# Nanobody recognition of an SseB N-terminal domain

This site on an SseB N-terminal domain-containing protein from Actinomycetes poses a problem of mixed chemistry. Aliphatic and aromatic side chains lie among charged ones, many of them on loops, so a binder has to cover nonpolar surface without stranding polar groups away from water.

Target sequence: MNLAELVDRTSVDTLDHLERQTTIPVVDGLQAQGDLIVIPLSMTGLPVGETANREVPPEGVHLIAGANGRNPHVLVADPHTCRWAPGEFYLALVENTGPVYLLHPEHGGTGIAPGRWIVRRQFDATGPVAD

Starting nanobody: EVQLVESGGGVVQPGGSLRLSCAASGFTLSSENMYWYRQAAGIERELIAAIAKNGSTLYVDSVKGRFTISRDNSENTMYLQMNSLRAEDTGLYYCARDNPSGRPKSLDDFYIWGQGTLVTVSS

Backbone model:
Amino acid sequence: MNLAELVDRTSVDTLDHLERQTTIPVVDGLQAQGDLIVIPLSMTGLPVGETANREVPPEGVHLIAGANGRNPHVLVADPHTCRWAPGEFYLALVENTGPVYLLHPEHGGTGIAPGRWIVRRQFDATGPVAD
Amino acid sequence: EVQLVESGGGVVQPGGSLRLSCAASGFTLSSENMYWYRQAAGIERELIAAIAKNGSTLYVDSVKGRFTISRDNSENTMYLQMNSLRAEDTGLYYCARDNPSGRPKSLDDFYIWGQGTLVTVSS
């Protein structure tokens, strides 16, 4: 999957300098995109019994809407390959059997390998990390 | 500065009960997600219970029905009531809150930790 395909599915515009045709790397492990951190569930100690119960629609899921809806973080997956849920201890619990992608207008795309993950928001000493 | 101080650990016989306390300072306890972890000798820390800002609770299967997490916001203190204790519950018990800073490399980086209180379950 490349950035152009993610933009097409989500209708989320990205910055013009971002490479659109190179395959987006899929990371199997801890990673960050902007103010989000993607963490293997096993690394967090959270119970294995938590169940993601929501489907990811074809246009993706806005995990953070951003200012006036212009800087969203969007989770993108092929049909039936990803379930997710919000939670009190995380922004999202993600269970995927194929690659899923986080898309952001300024950061482009990053891929998440099959597995069980949480997504949480980074903060610095003054509050949430700005996009 | 943010501090967490656990107390209430001790030696107890199997089937007994203990109540652990986690006194928080430097922040309002109800404004944060809070956690209890335990660590047996030679094993990594494991989550046992959590309480969210809104009061929702979460327990791992091994303690469900035996342990109860709670908080008293007027005392800025979190509690763990442990009933029907067993030998496998022996370990060092830590309270923790979310650590928003940095990029975690390990479980130690996810949280701000107390010093721990020792619970020993032996006949």

All structures and binding changes here come from a model's assessment of each predicted interface, not from measurement. Numbering is sequential along each chain and follows no antibody scheme. Target residues are marked as such, and all others belong to the nanobody. Each mutant is compared with the template, the best design up to that point.

In the starting complex, CDR1 and CDR2 gather around target Glu88 and Phe89, while the framework meets target residues 44 to 46. CDR3 reaches target Phe123 and a nonpolar patch that includes target Leu30 and Ile39.

## CDR3 and the adjoining CDR1 face

Ser101 to Thr in CDR3 is predicted to be harmless but brings no gain, so the template stays. Serine only grazes target Phe123, and threonine finds no lasting partner. A new hydrogen bond from Tyr111 to the backbone of target Thr44 makes no evident difference.

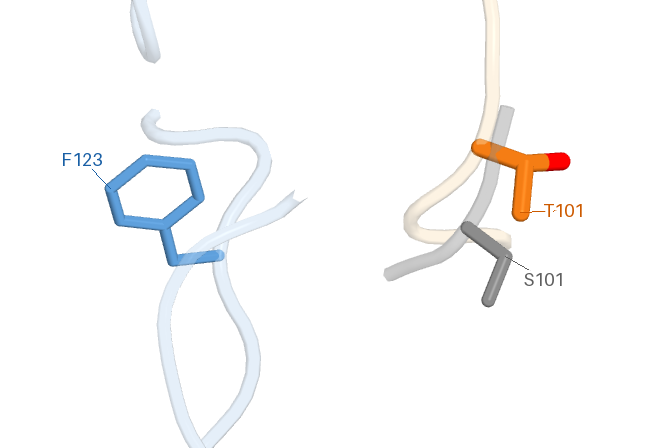
Ser101 to Thr near target Phe123, with the old side chain gray, the new one orange and the target blue. Throughout, dashed lines are the polar contacts of just the one model drawn; the description keeps to bonds found in a majority of the models.

Tyr35 to Trp in CDR1, with Pro100 to Phe in CDR3, scores above the template, and both are carried forward. The larger ring at 35 keeps target Phe89 and adds target Leu46. Phe100 still rests against target Phe123, although proline's backbone hydrogen bond is lost. Greater nonpolar burial may explain the gain, which cannot be assigned to either substitution alone.

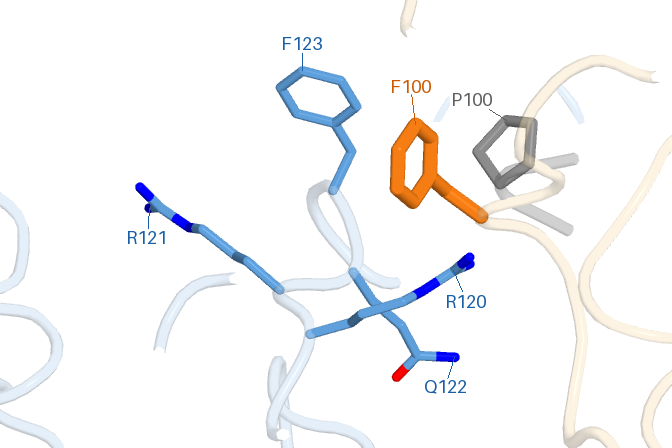
Pro100 to Phe beside target Arg120 through Phe123.

Ser106 to Gly with Phe110 to Arg, both in CDR3, underperforms badly in silico. The mutant cannot be placed reliably on the target. Ser106 has no stable contact in the template, whereas Phe110 lies against target Ile37, Ile39 and Arg120, a setting that probably disfavors a positive charge.

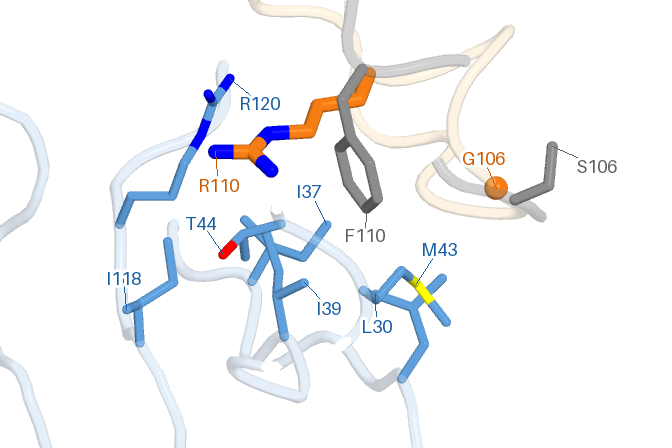
Phe110 to Arg and Ser106 to Gly, with target Ile37, Ile39 and Arg120.

Another CDR3 pair, Lys105 to Gly and Tyr111 to Arg, scores below the template. Position 105 skims target Leu30 either way. Tyr111 has no steady partner, but its replacement brings like charge near target Arg120, which also loses its contact with Phe110. Repulsion is a plausible cause.

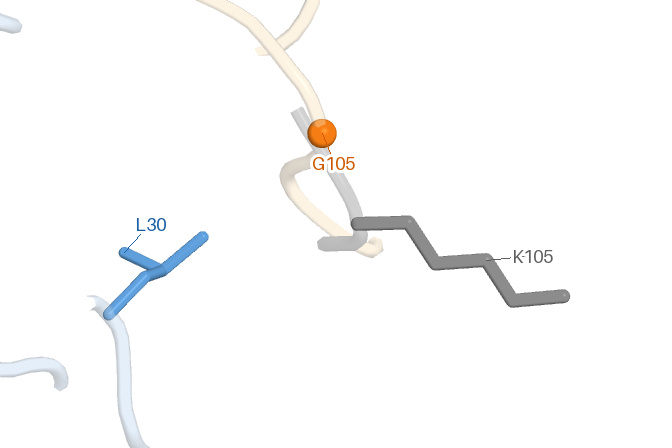
Lys105 to Gly near target Leu30.

Combining Trp35 to Tyr with Phe100 to Gly is predicted to be very harmful. Tyrosine retains target Phe89 but gives up target Leu46. Glycine forms a backbone hydrogen bond to target Phe123 yet has no side chain to lay against it. The bond apparently cannot make up for the lost packing.

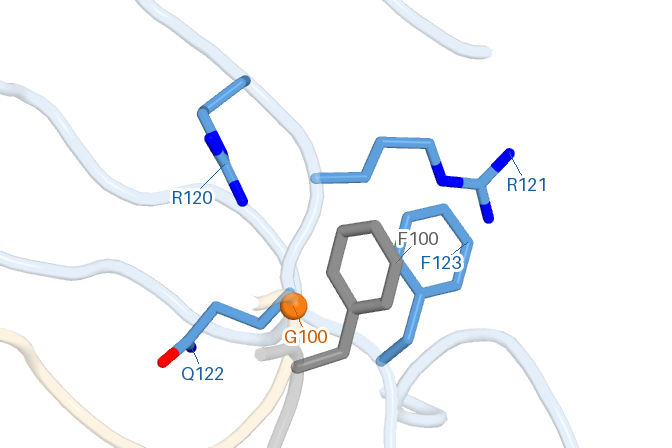
Phe100 to Gly beside target Arg120 through Phe123.

## CDR2 and CDR3 across the site

In CDR2, Ala50 to Thr with Leu58 to Val scores far below the template and leaves the binding geometry uncertain. Both original residues touch target Phe89, and Leu58 also meets target Pro47. Threonine may crowd the ring, or the shorter valine may fail to reach it.

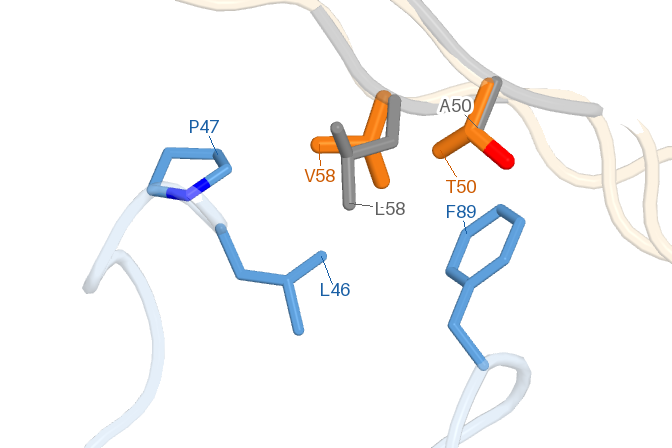
Leu58 to Val and Ala50 to Thr, overlaid on the template's pose, with target Leu46, Pro47 and Phe89.

Ser56 to Thr in CDR2, with Pro104 to Val in CDR3, outperforms the template in silico and replaces it. Serine only brushes target Glu88 and Phe89, whereas threonine, with its extra methyl group, settles against the glutamate. Valine keeps proline's contact with target Ile37, while framework Leu47 loses target Gly45. Either closer CDR2 packing or a less constrained CDR3 backbone could be responsible.

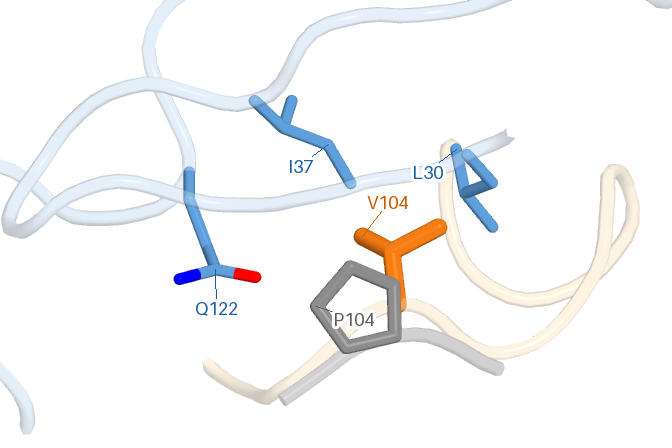
Pro104 to Val among target Leu30, Ile37 and Gln122.

The mutant carrying Leu58 to His and Val104 to Leu scores far below this template. Position 104 still meets target Ile37, but the more polar histidine loses target Leu46 while keeping target Pro47 and Phe89. In CDR1, Asn33 loses its hydrogen bond to the backbone of target Glu88. Regained framework contacts with target Thr44 and Gly45 evidently do not compensate.

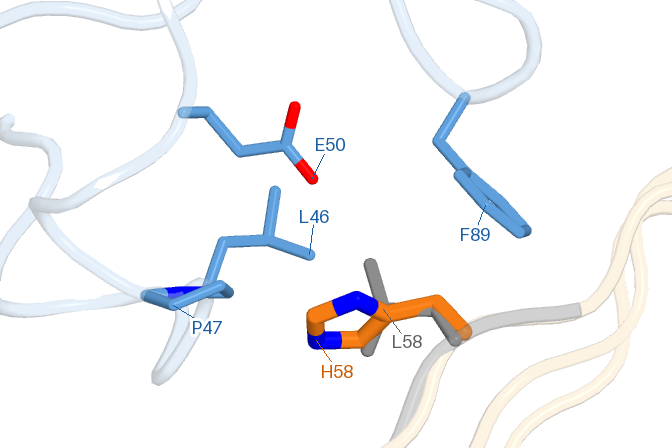
Leu58 to His with target Leu46, Pro47 and Phe89.

Ala52 to Ile in CDR2, together with Phe100 to Leu, is predicted to be strongly harmful, and no dependable complex emerges. In the template, Ala52 abuts target Phe89, and Phe100 spans target Arg120, Arg121 and Phe123. Extra bulk at the first position and loss of a flat ring at the second are both possible causes.

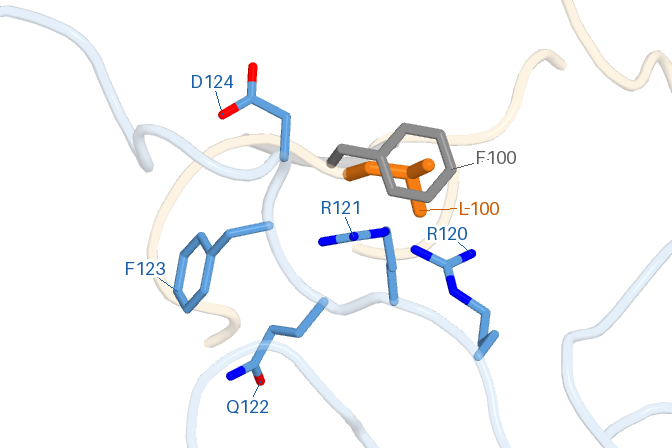
Phe100 to Leu, overlaid on the template's pose, beside target Arg120 through Asp124.

Leu58 to Gly, paired with Arg103 to Asn in CDR3, underperforms severely in silico, again without a trustworthy placement. Arg103 only skirts target Gln122 and Phe123, so the likelier cost is removing the leucine that covers target Leu46, Pro47 and Phe89.

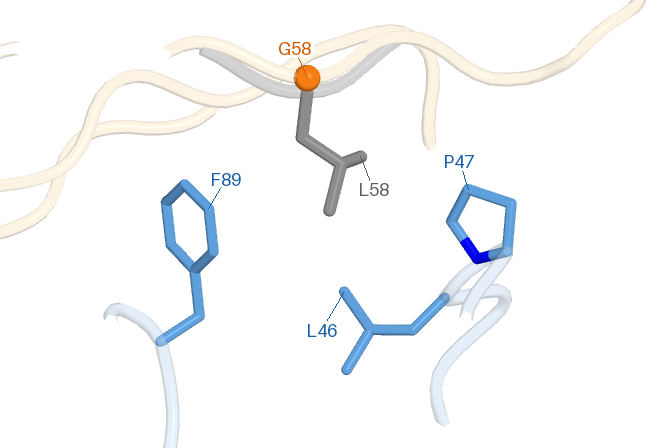
Leu58 to Gly, overlaid on the template's pose, with target Leu46, Pro47 and Phe89.

## Around target Arg120 and Phe123

Trp35 to Leu with Phe100 to Arg scores far below the template. Leucine holds neither of tryptophan's partners, target Leu46 and Phe89. Arginine lies along target Phe123 and Asp124, with a backbone hydrogen bond to the latter, but drops target Arg120 and Arg121. The backbone of Asn99 also loses its bond to target Arg120.

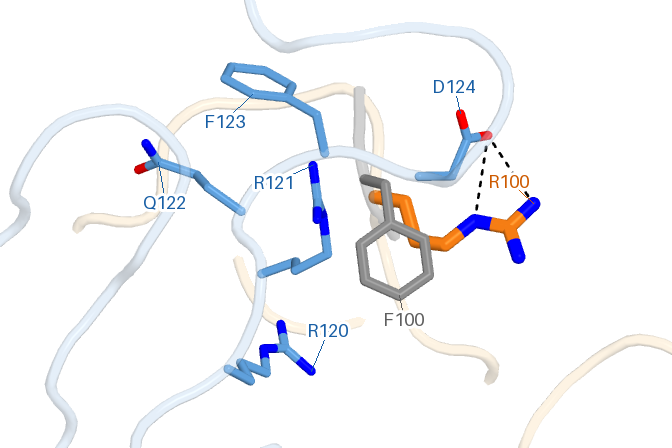
Phe100 to Arg beside target Arg120 through Asp124.

On its own, Phe100 to Gly is predicted to be harmful. Packing against target Arg120, Arg121 and Phe123 gives way to a backbone hydrogen bond with the last of these. New contacts from other CDR3 residues to target Phe123 and Leu30 do not restore the loss. The steeper drop when Trp35 to Tyr accompanies this substitution suggests that tryptophan also contributes, although the templates differ.

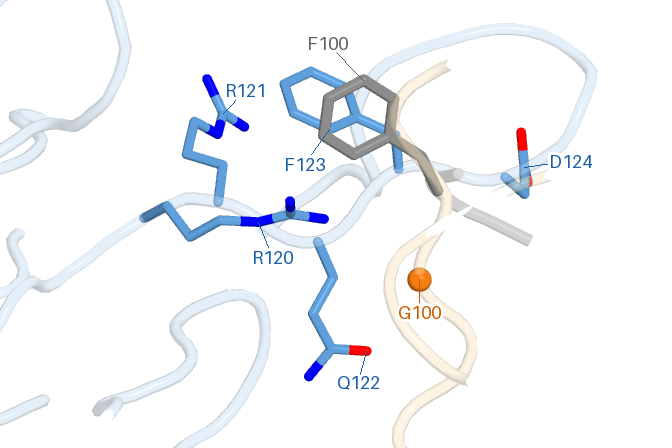
Phe100 to Gly beside target Arg120 through Asp124.

Phe110 to Leu alone scores above the template and is carried forward. Leucine keeps target Ile39 and the backbone hydrogen bond to target Arg120, and it leans on that arginine in place of target Ile37. The smaller, more flexible side chain may fit this patch better while preserving its nonpolar character.

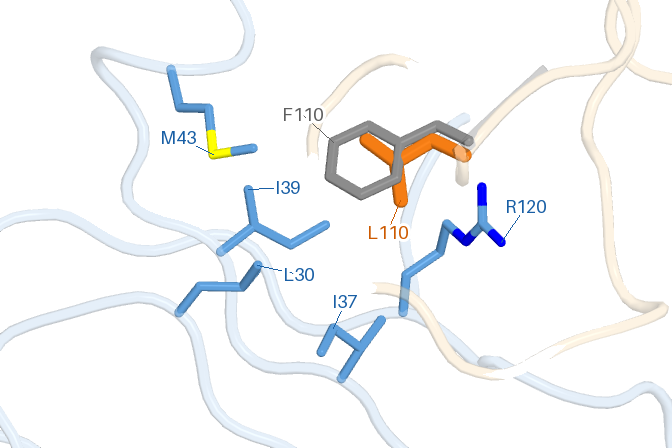
Phe110 to Leu among target Ile37, Ile39 and Arg120.

## The target's Phe89 and Phe123 loops

Ala52 to Val with Phe100 to Thr greatly underperforms in silico, and its orientation on the target is unresolved. Valine adds bulk where alanine meets target Phe89. Threonine is probably too small and polar to replace a ring that now stretches from target Arg120 to Asp124.

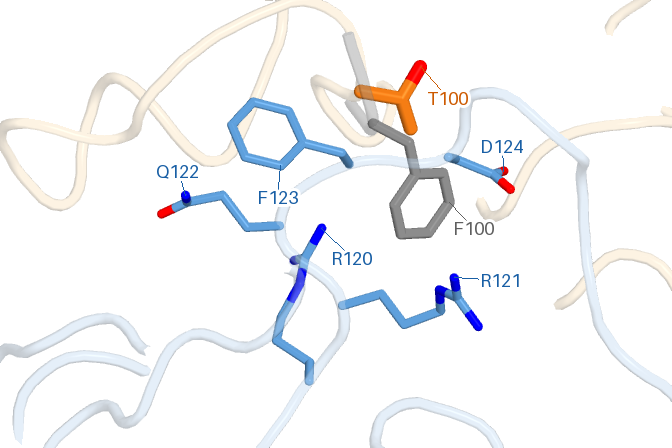
Phe100 to Thr beside target Arg120 through Asp124.

Ala52 to Leu plus Leu58 to Tyr is predicted to be very harmful, with no credible arrangement of the complex. Both substitutions enlarge side chains that already touch target Phe89, which suggests overcrowding.

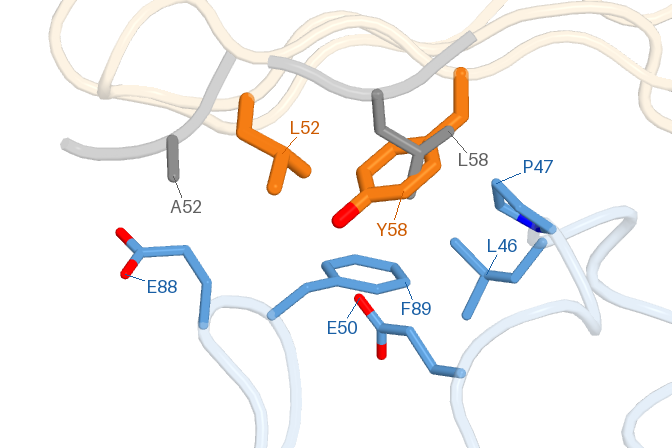
Leu58 to Tyr and Ala52 to Leu, with target Leu46, Pro47, Glu88 and Phe89.

Phe100 to Pro with Leu110 to Phe restores two starting residues and scores far below the template. Proline retains only target Phe123, and the backbone hydrogen bonds from Asn99 to target Arg120 and from Val104 to target Gln122 disappear. Phe110 reaches target Leu30 and Ile37, and Asp98 gains a salt bridge to target Arg120, but these additions appear insufficient.

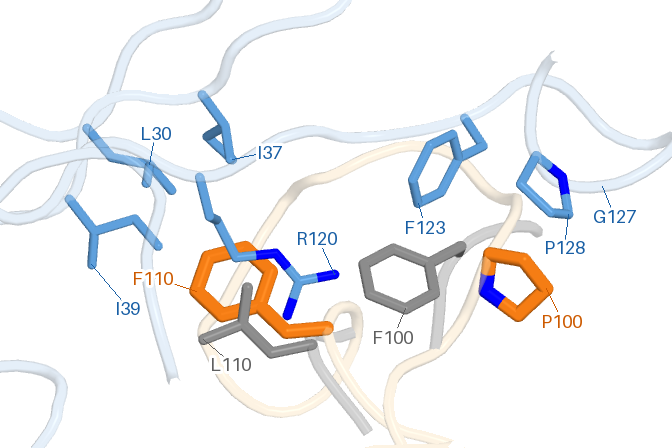
Phe100 to Pro and Leu110 to Phe, with target Leu30, Ile37, Ile39, Arg120 and Phe123.

Arg103 to Tyr with Val104 to Ser scores about level with the template, which is retained. Tyrosine turns a glancing contact with target Phe123 into packing, while serine loses target Ile37 but keeps the backbone bond to target Gln122. Leu110 picks up target Ile37, and target Arg120 exchanges contact with Phe100 for a salt bridge with Asp98. The gains and losses may cancel.

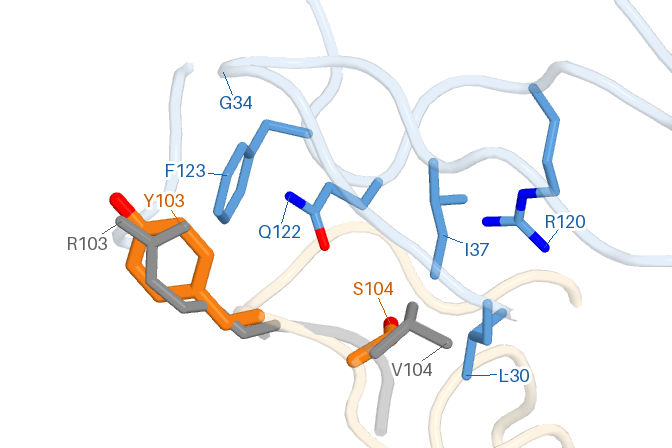
Val104 to Ser and Arg103 to Tyr, with target Ile37, Arg120, Gln122 and Phe123.

## The whole interface

The best design carries Tyr35 to Trp, Ser56 to Thr, Pro100 to Phe, Pro104 to Val and Phe110 to Leu. It scores far above the starting nanobody, and its interface is predicted with confidence.

Final sequence: EVQLVESGGGVVQPGGSLRLSCAASGFTLSSENMWWYRQAAGIERELIAAIAKNGTTLYVDSVKGRFTISRDNSENTMYLQMNSLRAEDTGLYYCARDNFSGRVKSLDDLYIWGQGTLVTVSS

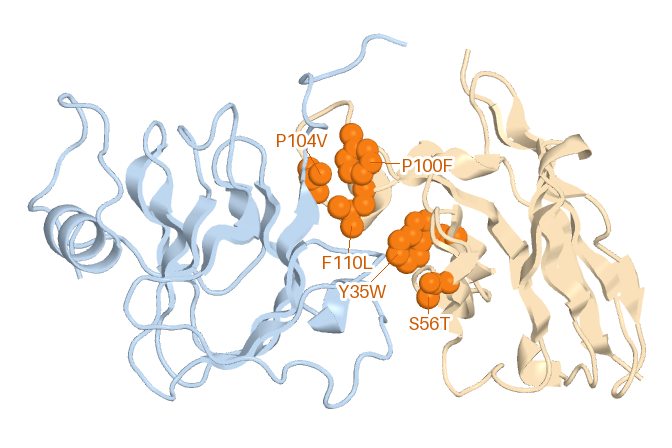
The final complex, with the target pale blue, the nanobody pale orange and the substituted side chains as orange spheres.

The predictions favor closely fitted nonpolar side chains in two regions. Around target Leu46, Pro47 and Phe89, they favor a large aromatic at 35, leucine at 58 and small residues at 50 and 52, with polar Asn33, Asn54 and Thr56 meeting target Glu88. These preferences rest on paired substitutions, and the asparagines are untested.

Along target Ile39 and Arg120 through Asp124, single substitutions support phenylalanine over glycine at 100 and leucine over phenylalanine at 110. Backbone hydrogen bonds from positions 99, 104 and 110 accompany this packing, while the side chains at 101, 103 and 104 appear to allow some variation.

The predictions argue against enlarging 50 or 52, replacing Leu58, shrinking 35, removing the ring at 100, or placing positive charge at 110 or 111 near target Arg120.